Designing a minibinder against a DUF6848 domain-containing protein

The target, a DUF6848 domain-containing protein from Eubacteriales: MEQNKKAATKLEELREAYKSTGKKVYEVTITIEEDDESKKELGFIFRKPNTASYDRYMKMASASSTKAIRTFIQDNIVPEQEEELRDVVEEYPASAISIGEKLLYMLGLSKATSVKKL

The starting binder: SEEDEDGFPSFTFTYNARLTSAEEFLEQFMEQYGEMLKRHEGATDEQVEAYWEQNRDQYLQYFEELLAQ

The two are predicted to dock like this:
Amino acid sequence: MEQNKKAATKLEELREAYKSTGKKVYEVTITIEEDDESKKELGFIFRKPNTASYDRYMKMASASSTKAIRTFIQDNIVPEQEEELRDVVEEYPASAISIGEKLLYMLGLSKATSVKKL
Amino acid sequence: SEEDEDGFPSFTFTYNARLTSAEEFLEQFMEQYGEMLKRHEGATDEQVEAYWEQNRDQYLQYFEELLAQ
Repeated sequence: MEQNKKAATKLEELREAYKSTGKKVYEVTITIEEDDESKKELGFIFRKPNTASYDRYMKMASASSTKAIRTFIQDNIVPEQEEELRDVVEEYPASAISIGEKLLYMLGLSKATSVKKL
Repeated sequence: SEEDEDGFPSFTFTYNARLTSAEEFLEQFMEQYGEMLKRHEGATDEQVEAYWEQNRDQYLQYFEELLAQ
């Protein structure tokens, strides 16, 4: 409704701002279905991870894959969406795996990029 | 839309908030991630099935650990 329309307009402005910088970014869009009549579409824009972020993810993944993925997406979310991402993951914990695994795929860091060898 | 057409790379997926178990979330993830592999990697149905035969248990543990927190 009005809140969803306002969020969509803000997201479009954010996309344009990052597109104009020419910096590489990645977007993951999630549709949250709370019931048959309640759907919310959210888009999250991620920066290209730097070496420190990759190193942190790799070290943490050896101890906890879930903590590693949550940290990775939070490290690389654009600053404008840090609080929104945190709130979504707290309310919908399993979304962290879906968001994070797709981001890793787009970065070429997922073992799923080898599926054609099967 | 899950495709990268004229902007920067993007993916879209559905999260069903009514699901409660790791198995349910895994099945939803496998469906959507498998479709992504077919669309973007050109994987066949057989290749996607093989991917899940090799990796399903690891992803299940992943969701189980997440939901146990």

All structures and binding effects described here are computed predictions, not measurements.

Candidate 1 changes the binder's Asn16 to Arg and Gly42 to Ile. Per the model, the pair probably lowers affinity by a wide margin. Asn16 only grazes the target's Glu33, and Gly42 its Lys116. The variant has no reliable pose, so contacts cannot explain the loss. Isoleucine may strain a loop that needs glycine's flexibility, but neither substitution is tested alone. The starting design remains the incumbent, the best so far.

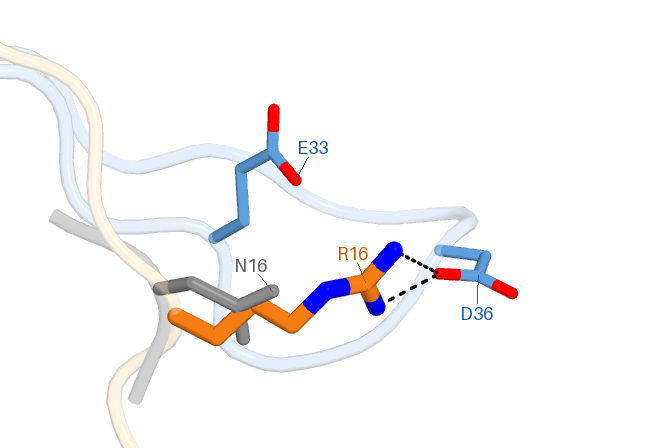
Asn16 to Arg near the target's Glu33 and Asp36, with the old side chain gray, the new one orange and target residues blue. In every panel, a dashed line is a polar contact in that particular model; the discussion ignores those that don't recur across predictions.

Candidate 2 changes Phe11 to Val, which in this model appears to leave the binder better at binding. Position 11 sits in the binder's strand, and its backbone hydrogen bonds to the target's Glu27 and Thr29 survive. Valine still rests against the target's Lys102 and Met106 but no longer reaches Tyr105. A side chain less bulky than the ring may fit this spot more easily. This becomes the incumbent.

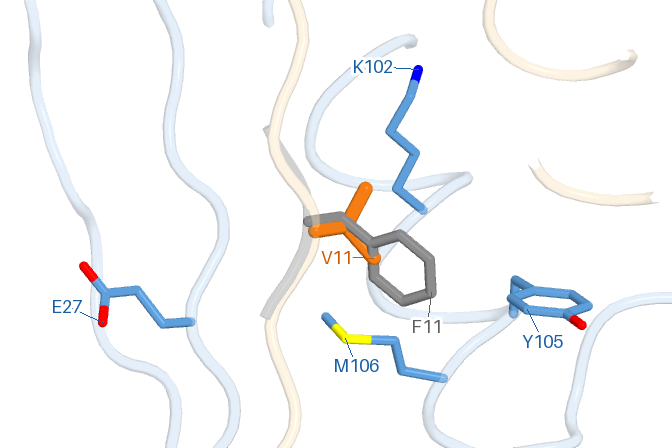
Phe11 to Val, with the target's Glu27, Lys102, Tyr105 and Met106.

Candidate 3 changes Val48 to Ser, and predicted binding comes out far weaker than for the incumbent. Both side chains, in the binder's second helix, only brush the target's Val115, so the interface offers no explanation. Valine may instead support the binder's own fold. It stays.

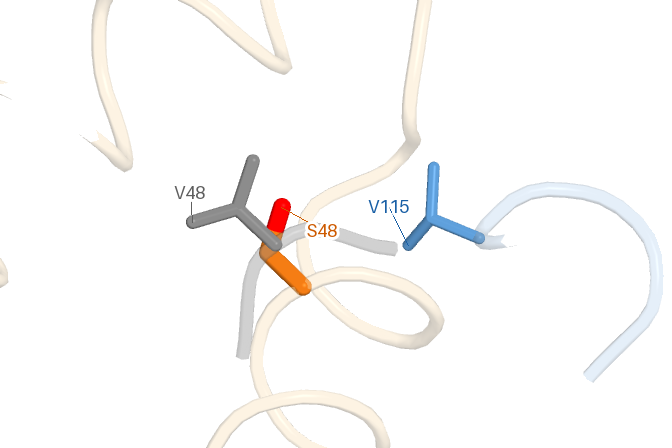
Val48 to Ser, with the target's Val115.

Candidate 4 changes Phe25 to Tyr, which per the model probably leaves affinity about where it was. Either ring, projecting from the first helix, lies against the target's Ala94, and the added hydroxyl finds no target partner. The incumbent stands.

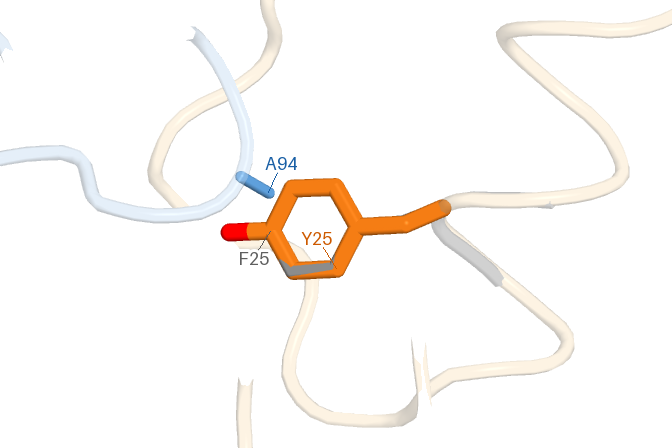
Phe25 to Tyr, with the target's Ala94.

Candidate 5 changes Phe29 to Leu and Tyr62 to Glu. In this model, the binder appears much worse at binding, and it has no dependable pose. In the incumbent, Phe29 covers the target's Ser98 and Glu101, while Tyr62 lies against Ser65, Thr66, Ile69 and Ile97 and hydrogen-bonds to Glu101. Losing both rings while placing an acid near Glu101 could be costly, though the blame cannot be divided. Neither is kept.

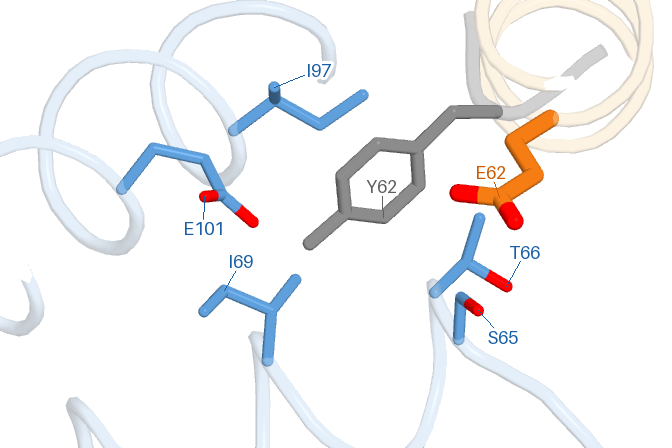
Tyr62 to Glu, with the variant laid onto the earlier pose, beside the target's Ser65, Thr66, Ile69, Ile97 and Glu101.

Candidate 6 changes Gln47 to Glu, and computed binding comes out weaker than for the incumbent. From the second helix, glutamine hydrogen-bonds to the backbone of the target's Lys116. Glutamate trades that bond for a salt bridge with the same lysine, and the binder's Ala50 loses touch with the target's Leu118. The amide, which can donate a hydrogen bond, seems more useful here than a charge. Gln47 stays.

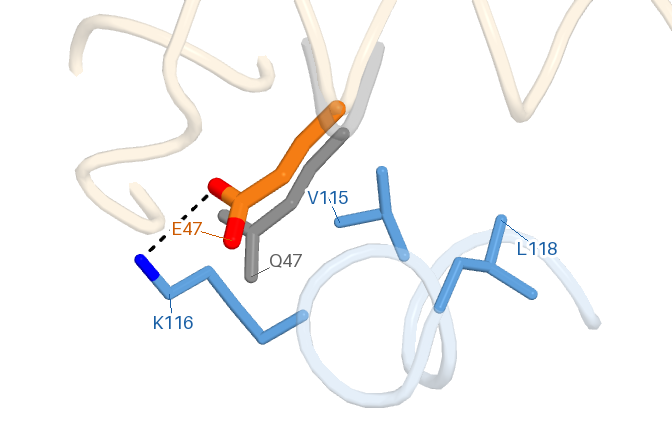
Gln47 to Glu, with the target's Val115, Lys116 and Leu118.

Candidate 7 changes Phe8 to Tyr and Tyr62 to Gln. Per the model, together they probably boost affinity. In the loop before the strand, Phe8 touches the target's Val25, whereas Tyr8 hydrogen-bonds to Lys24 and also meets Tyr26 and Met106. Gln62 keeps the target's Ser65 and Ile97 but gives up the ring's other contacts, including the bond to Glu101. A ring is evidently dispensable at 62, although either change could supply the gain. Both enter the incumbent.

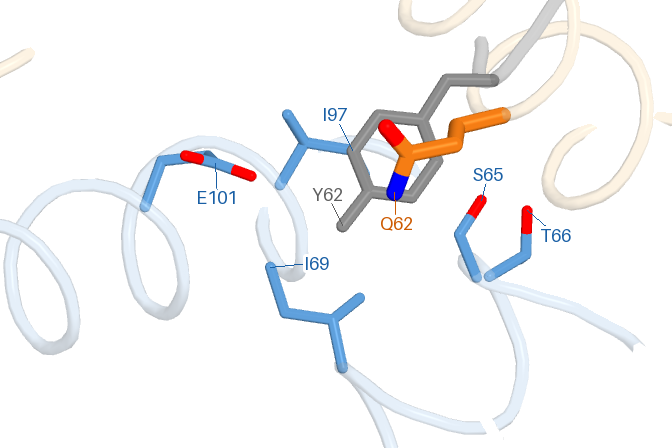
Tyr62 to Gln, with the target's Ser65, Thr66, Ile69, Ile97 and Glu101.

Candidate 8 changes Val48 to Trp and Tyr59 to Arg, which in this model appears to leave the binder far worse at binding. Arg59, in the second helix, replaces tyrosine's hydrogen bond to the target's Glu101 with a salt bridge. Trp48, like valine, hardly meets the target's Val115. Since serine also fared badly at 48, that site may need a modest hydrophobic residue, but Arg59 could share the blame. Both are dropped.

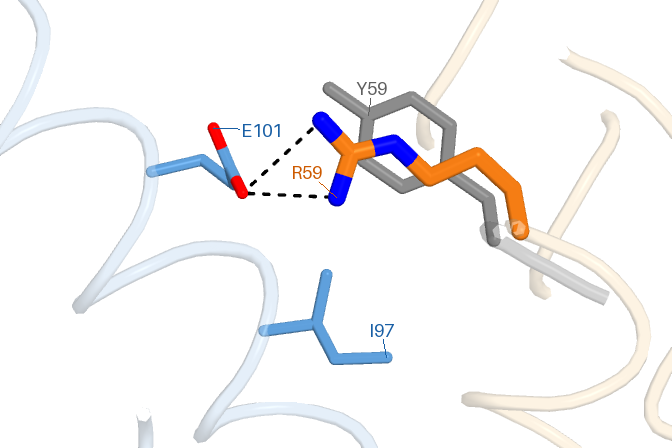
Tyr59 to Arg, with the target's Ile97 and Glu101.

Candidate 9 changes Val11 to Met and Asn16 to Asp, and predicted binding comes out stronger than for the incumbent. By now Val11 has slipped into a backbone hydrogen bond with the target's Lys102. Met11 restores strand pairing with the target's Glu27 and Thr29 and reaches Lys102, Tyr105 and Met106, perhaps because it offers length without a rigid ring. Asp16 sits near the like-charged Glu33 of the target, which is no obvious help, and the binder's Tyr8 shifts toward the target's Arg15. Both substitutions carry forward, their separate effects unknown.

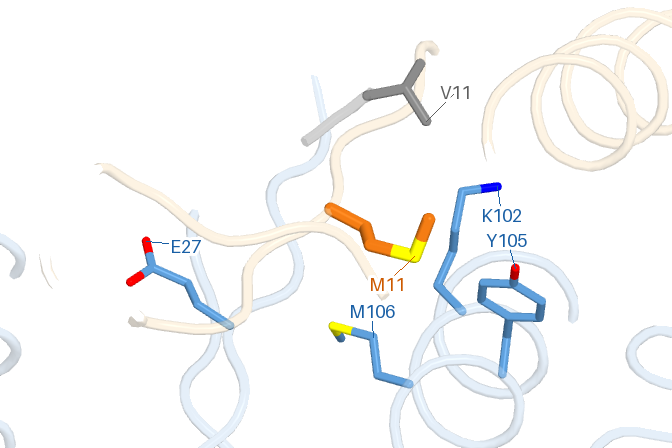
Val11 to Met, with the old binder laid onto the new pose, beside the target's Glu27, Lys102, Tyr105 and Met106.

Candidate 10 changes Phe29 to Tyr and Gln58 to Asn. Per the model, this probably makes little difference to affinity. Tyr29 keeps the target's Ile97 but loses Ser98 and Glu101, and the shorter Asn58 gives up a hydrogen bond to its Lys111. Those contacts seem expendable in this combination, and the incumbent is unchanged.

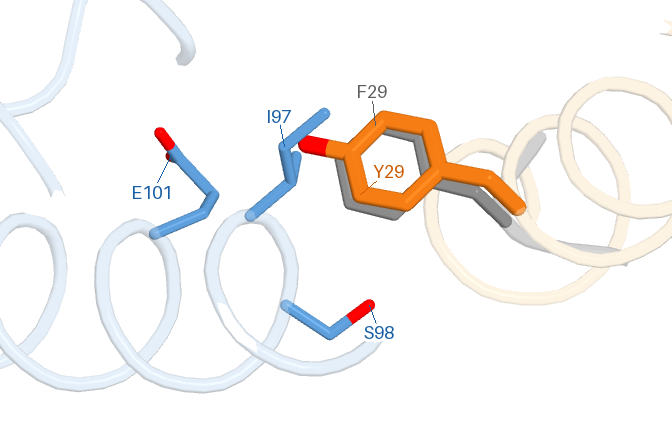
Phe29 to Tyr, with the target's Ile97, Ser98 and Glu101.

Candidate 11 makes Gln58 to Asn alone, which in this model appears to leave the binder no better or worse at binding. Asparagine only skims the target's Lys111, suggesting that glutamine's hydrogen bond to this flexible side chain is worth little. Gln58 remains.

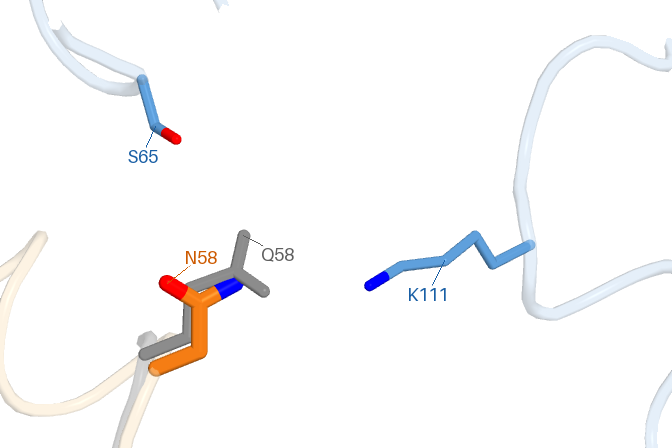
Gln58 to Asn, with the target's Ser65 and Lys111.

Candidate 12 changes Phe13 to Val and Tyr33 to Arg, and computed binding comes out about equal to the incumbent's. Val13 preserves strand pairing with the target's Thr29 and Thr31 and still touches Ile30, Ser98 and Lys102, but falls short of Val28 and Ile99. In the first helix, Arg33 swaps hydrogen bonds to the target's Glu101 and Ser110 for a salt bridge with Glu101. The substitutions may each be harmless or may offset one another. Neither is adopted.

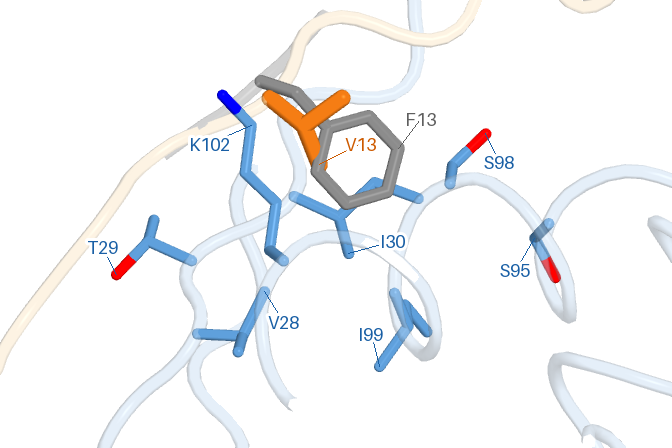
Phe13 to Val, with the target's Val28, Thr29, Ile30, Ser95, Ser98, Ile99 and Lys102.

Candidate 13 changes Tyr8 to Asp and Gln62 to Ser, which per the model probably lowers affinity. Tyr8 lies against the target's Arg15, Lys19 and Val25 and hydrogen-bonds to Glu27. Aspartate loses all of this, and salt bridges from the binder's Asp4 and Asp6 to the target's Lys19 disappear too. Ser62 retains a hydrogen bond to the target's Ser65 and contact with Ile97. The missing ring looks the likelier cause, though it is not isolated. The incumbent holds.

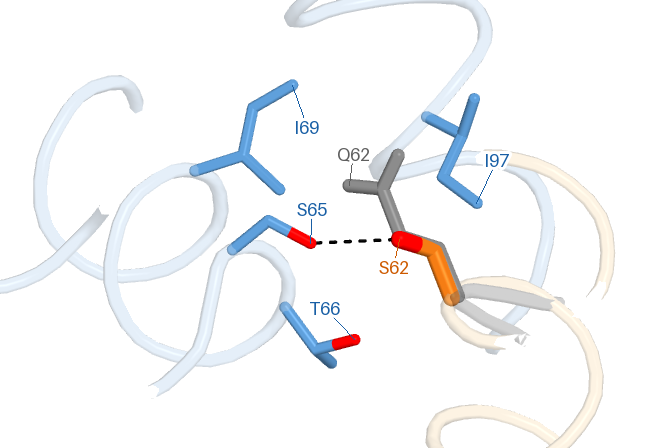
Gln62 to Ser, with the target's Ser65, Thr66, Ile69 and Ile97.

Candidate 14 changes Thr12 to Ser and Leu66 to Ala. In this model, the pair appears to leave the binder better at binding. Ser12 touches the target's Thr29 just as threonine does. Near the end of the second helix, Leu66 meets the target's Thr66, Arg70, Pro93, Ala94, Ala96 and Ile97, while alanine keeps only Ile97. New hydrogen bonds join the binder's Gln62 backbone to the target's Thr66, and the binder's Glu65 to the target's Ser64, so less bulk may let the helix settle better. Both join the incumbent.

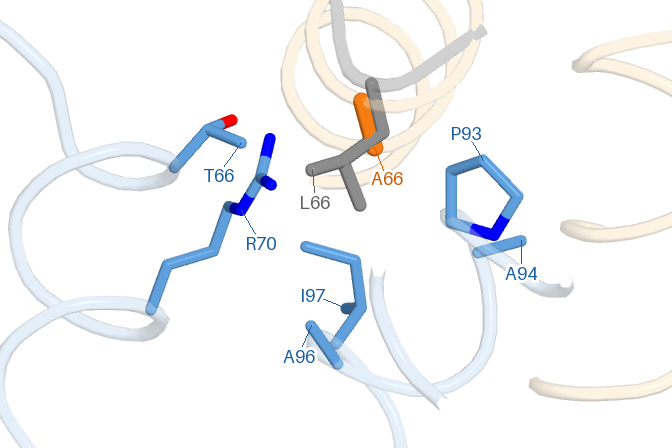
Leu66 to Ala, with the target's Thr66, Arg70, Pro93, Ala94, Ala96 and Ile97.

Candidate 15 changes Met36 to Gln, and predicted binding comes out level with the incumbent's. Methionine, in the first helix, leans on the target's Lys102 and Tyr105. Glutamine is similar in length, keeps Tyr105 and hydrogen-bonds to Lys102, apparently an even trade. Met36 stays.

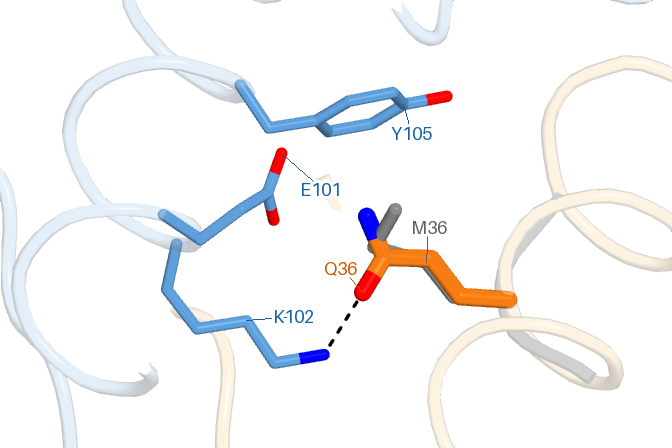
Met36 to Gln, with the target's Glu101, Lys102 and Tyr105.

Candidate 16 changes Ser12 back to Thr and Ala17 to Asn, which per the model probably has no real effect on affinity. Thr12 still touches the target's Thr29. Just past the strand, Asn17 keeps alanine's backbone bond to the target's Glu33 and its contacts with Glu34 and Tyr92, and adds a hydrogen bond to Glu34. The result hints that Ala66 drove the earlier gain, although Asn17 could mask a cost of threonine. Neither is kept.

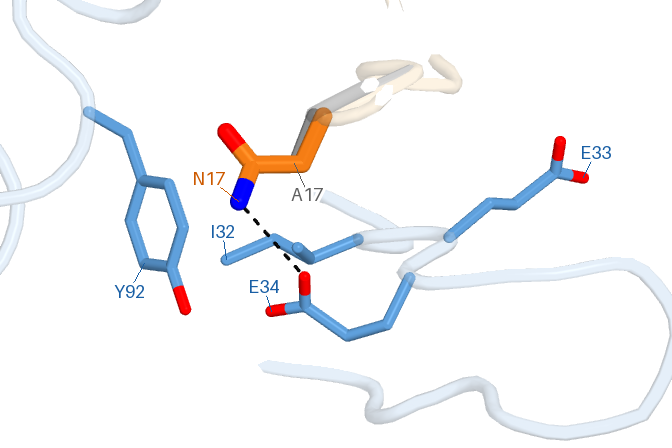
Ala17 to Asn, with the target's Ile32, Glu33, Glu34 and Tyr92.

Candidate 17 changes Leu37 to Arg, and in this model the binder appears to bind about as well as before. From the first helix, leucine touches the target's Ala112 and Val115, whereas arginine touches Tyr105 and Ala112. Its long hydrocarbon stem may stand in for leucine, while its charge forms no salt bridge with the target. Leu37 remains.

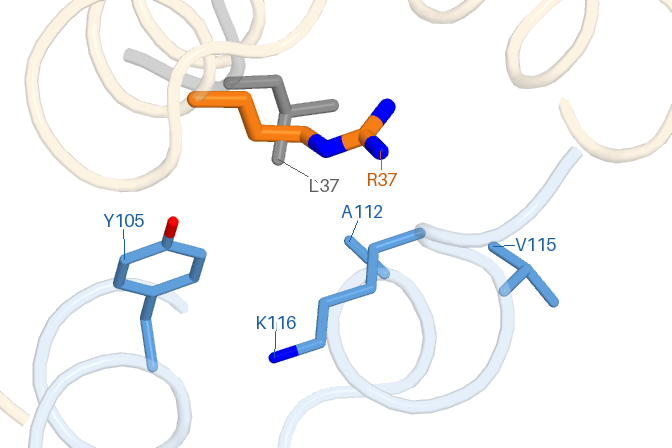
Leu37 to Arg, with the target's Tyr105, Ala112, Val115 and Lys116.

The best design is candidate 14, which has a confidently modelled interface and is predicted to bind far better than the start. It carries Phe8 to Tyr, Phe11 to Met, Thr12 to Ser, Asn16 to Asp, Tyr62 to Gln and Leu66 to Ala.

Its sequence: SEEDEDGYPSMSFTYDARLTSAEEFLEQFMEQYGEMLKRHEGATDEQVEAYWEQNRDQYLQQFEEALAQ

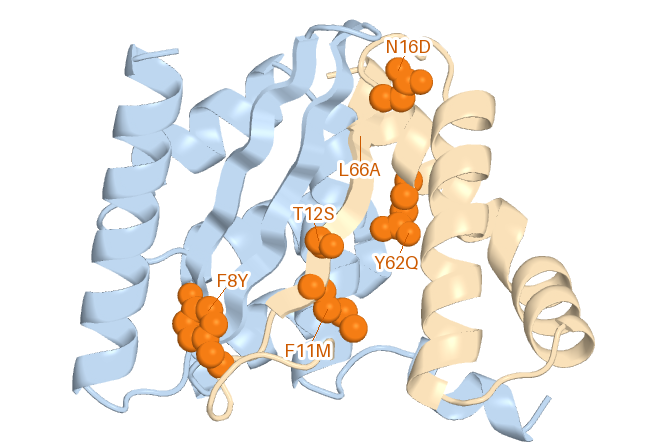
The final complex, with the target pale blue, the binder pale orange and side chains that differ from the start as orange spheres.

The predictions favor a binder whose backbone, from Pro9 to Ala17, pairs with the target's strand from Glu27 to Glu33. Along it, they favor an aromatic residue at 8 near the target's Arg15 and Val25, and a nonpolar residue slimmer than phenylalanine at 11, against Lys102 and Met106. The binder's Phe13 and Tyr15 fill the space between the target's strand and helix, although valine at 13 is tolerated alongside Arg33.

On the binder's helices, the modelled interface uses rings at 25, 29 and 33 along the target's Ala94, Ser98 and Glu101, and Tyr51 against its Ala112, Val115 and Leu118. The predictions favor a neutral amide at 47 for the target's Lys116 backbone and, near its Ile97, glutamine at 62 and alanine at 66, each adopted as part of a pair. Binder positions 25, 36, 37 and 58 accept the alternatives tried.

The predictions argue against replacing Val48 with serine or putting glutamate at 47. They also urge caution with Arg16 plus Ile42, Leu29 plus Glu62, Trp48 plus Arg59, and Asp8 plus Ser62. An extra salt bridge or a larger contact patch does not by itself improve predicted binding to this target.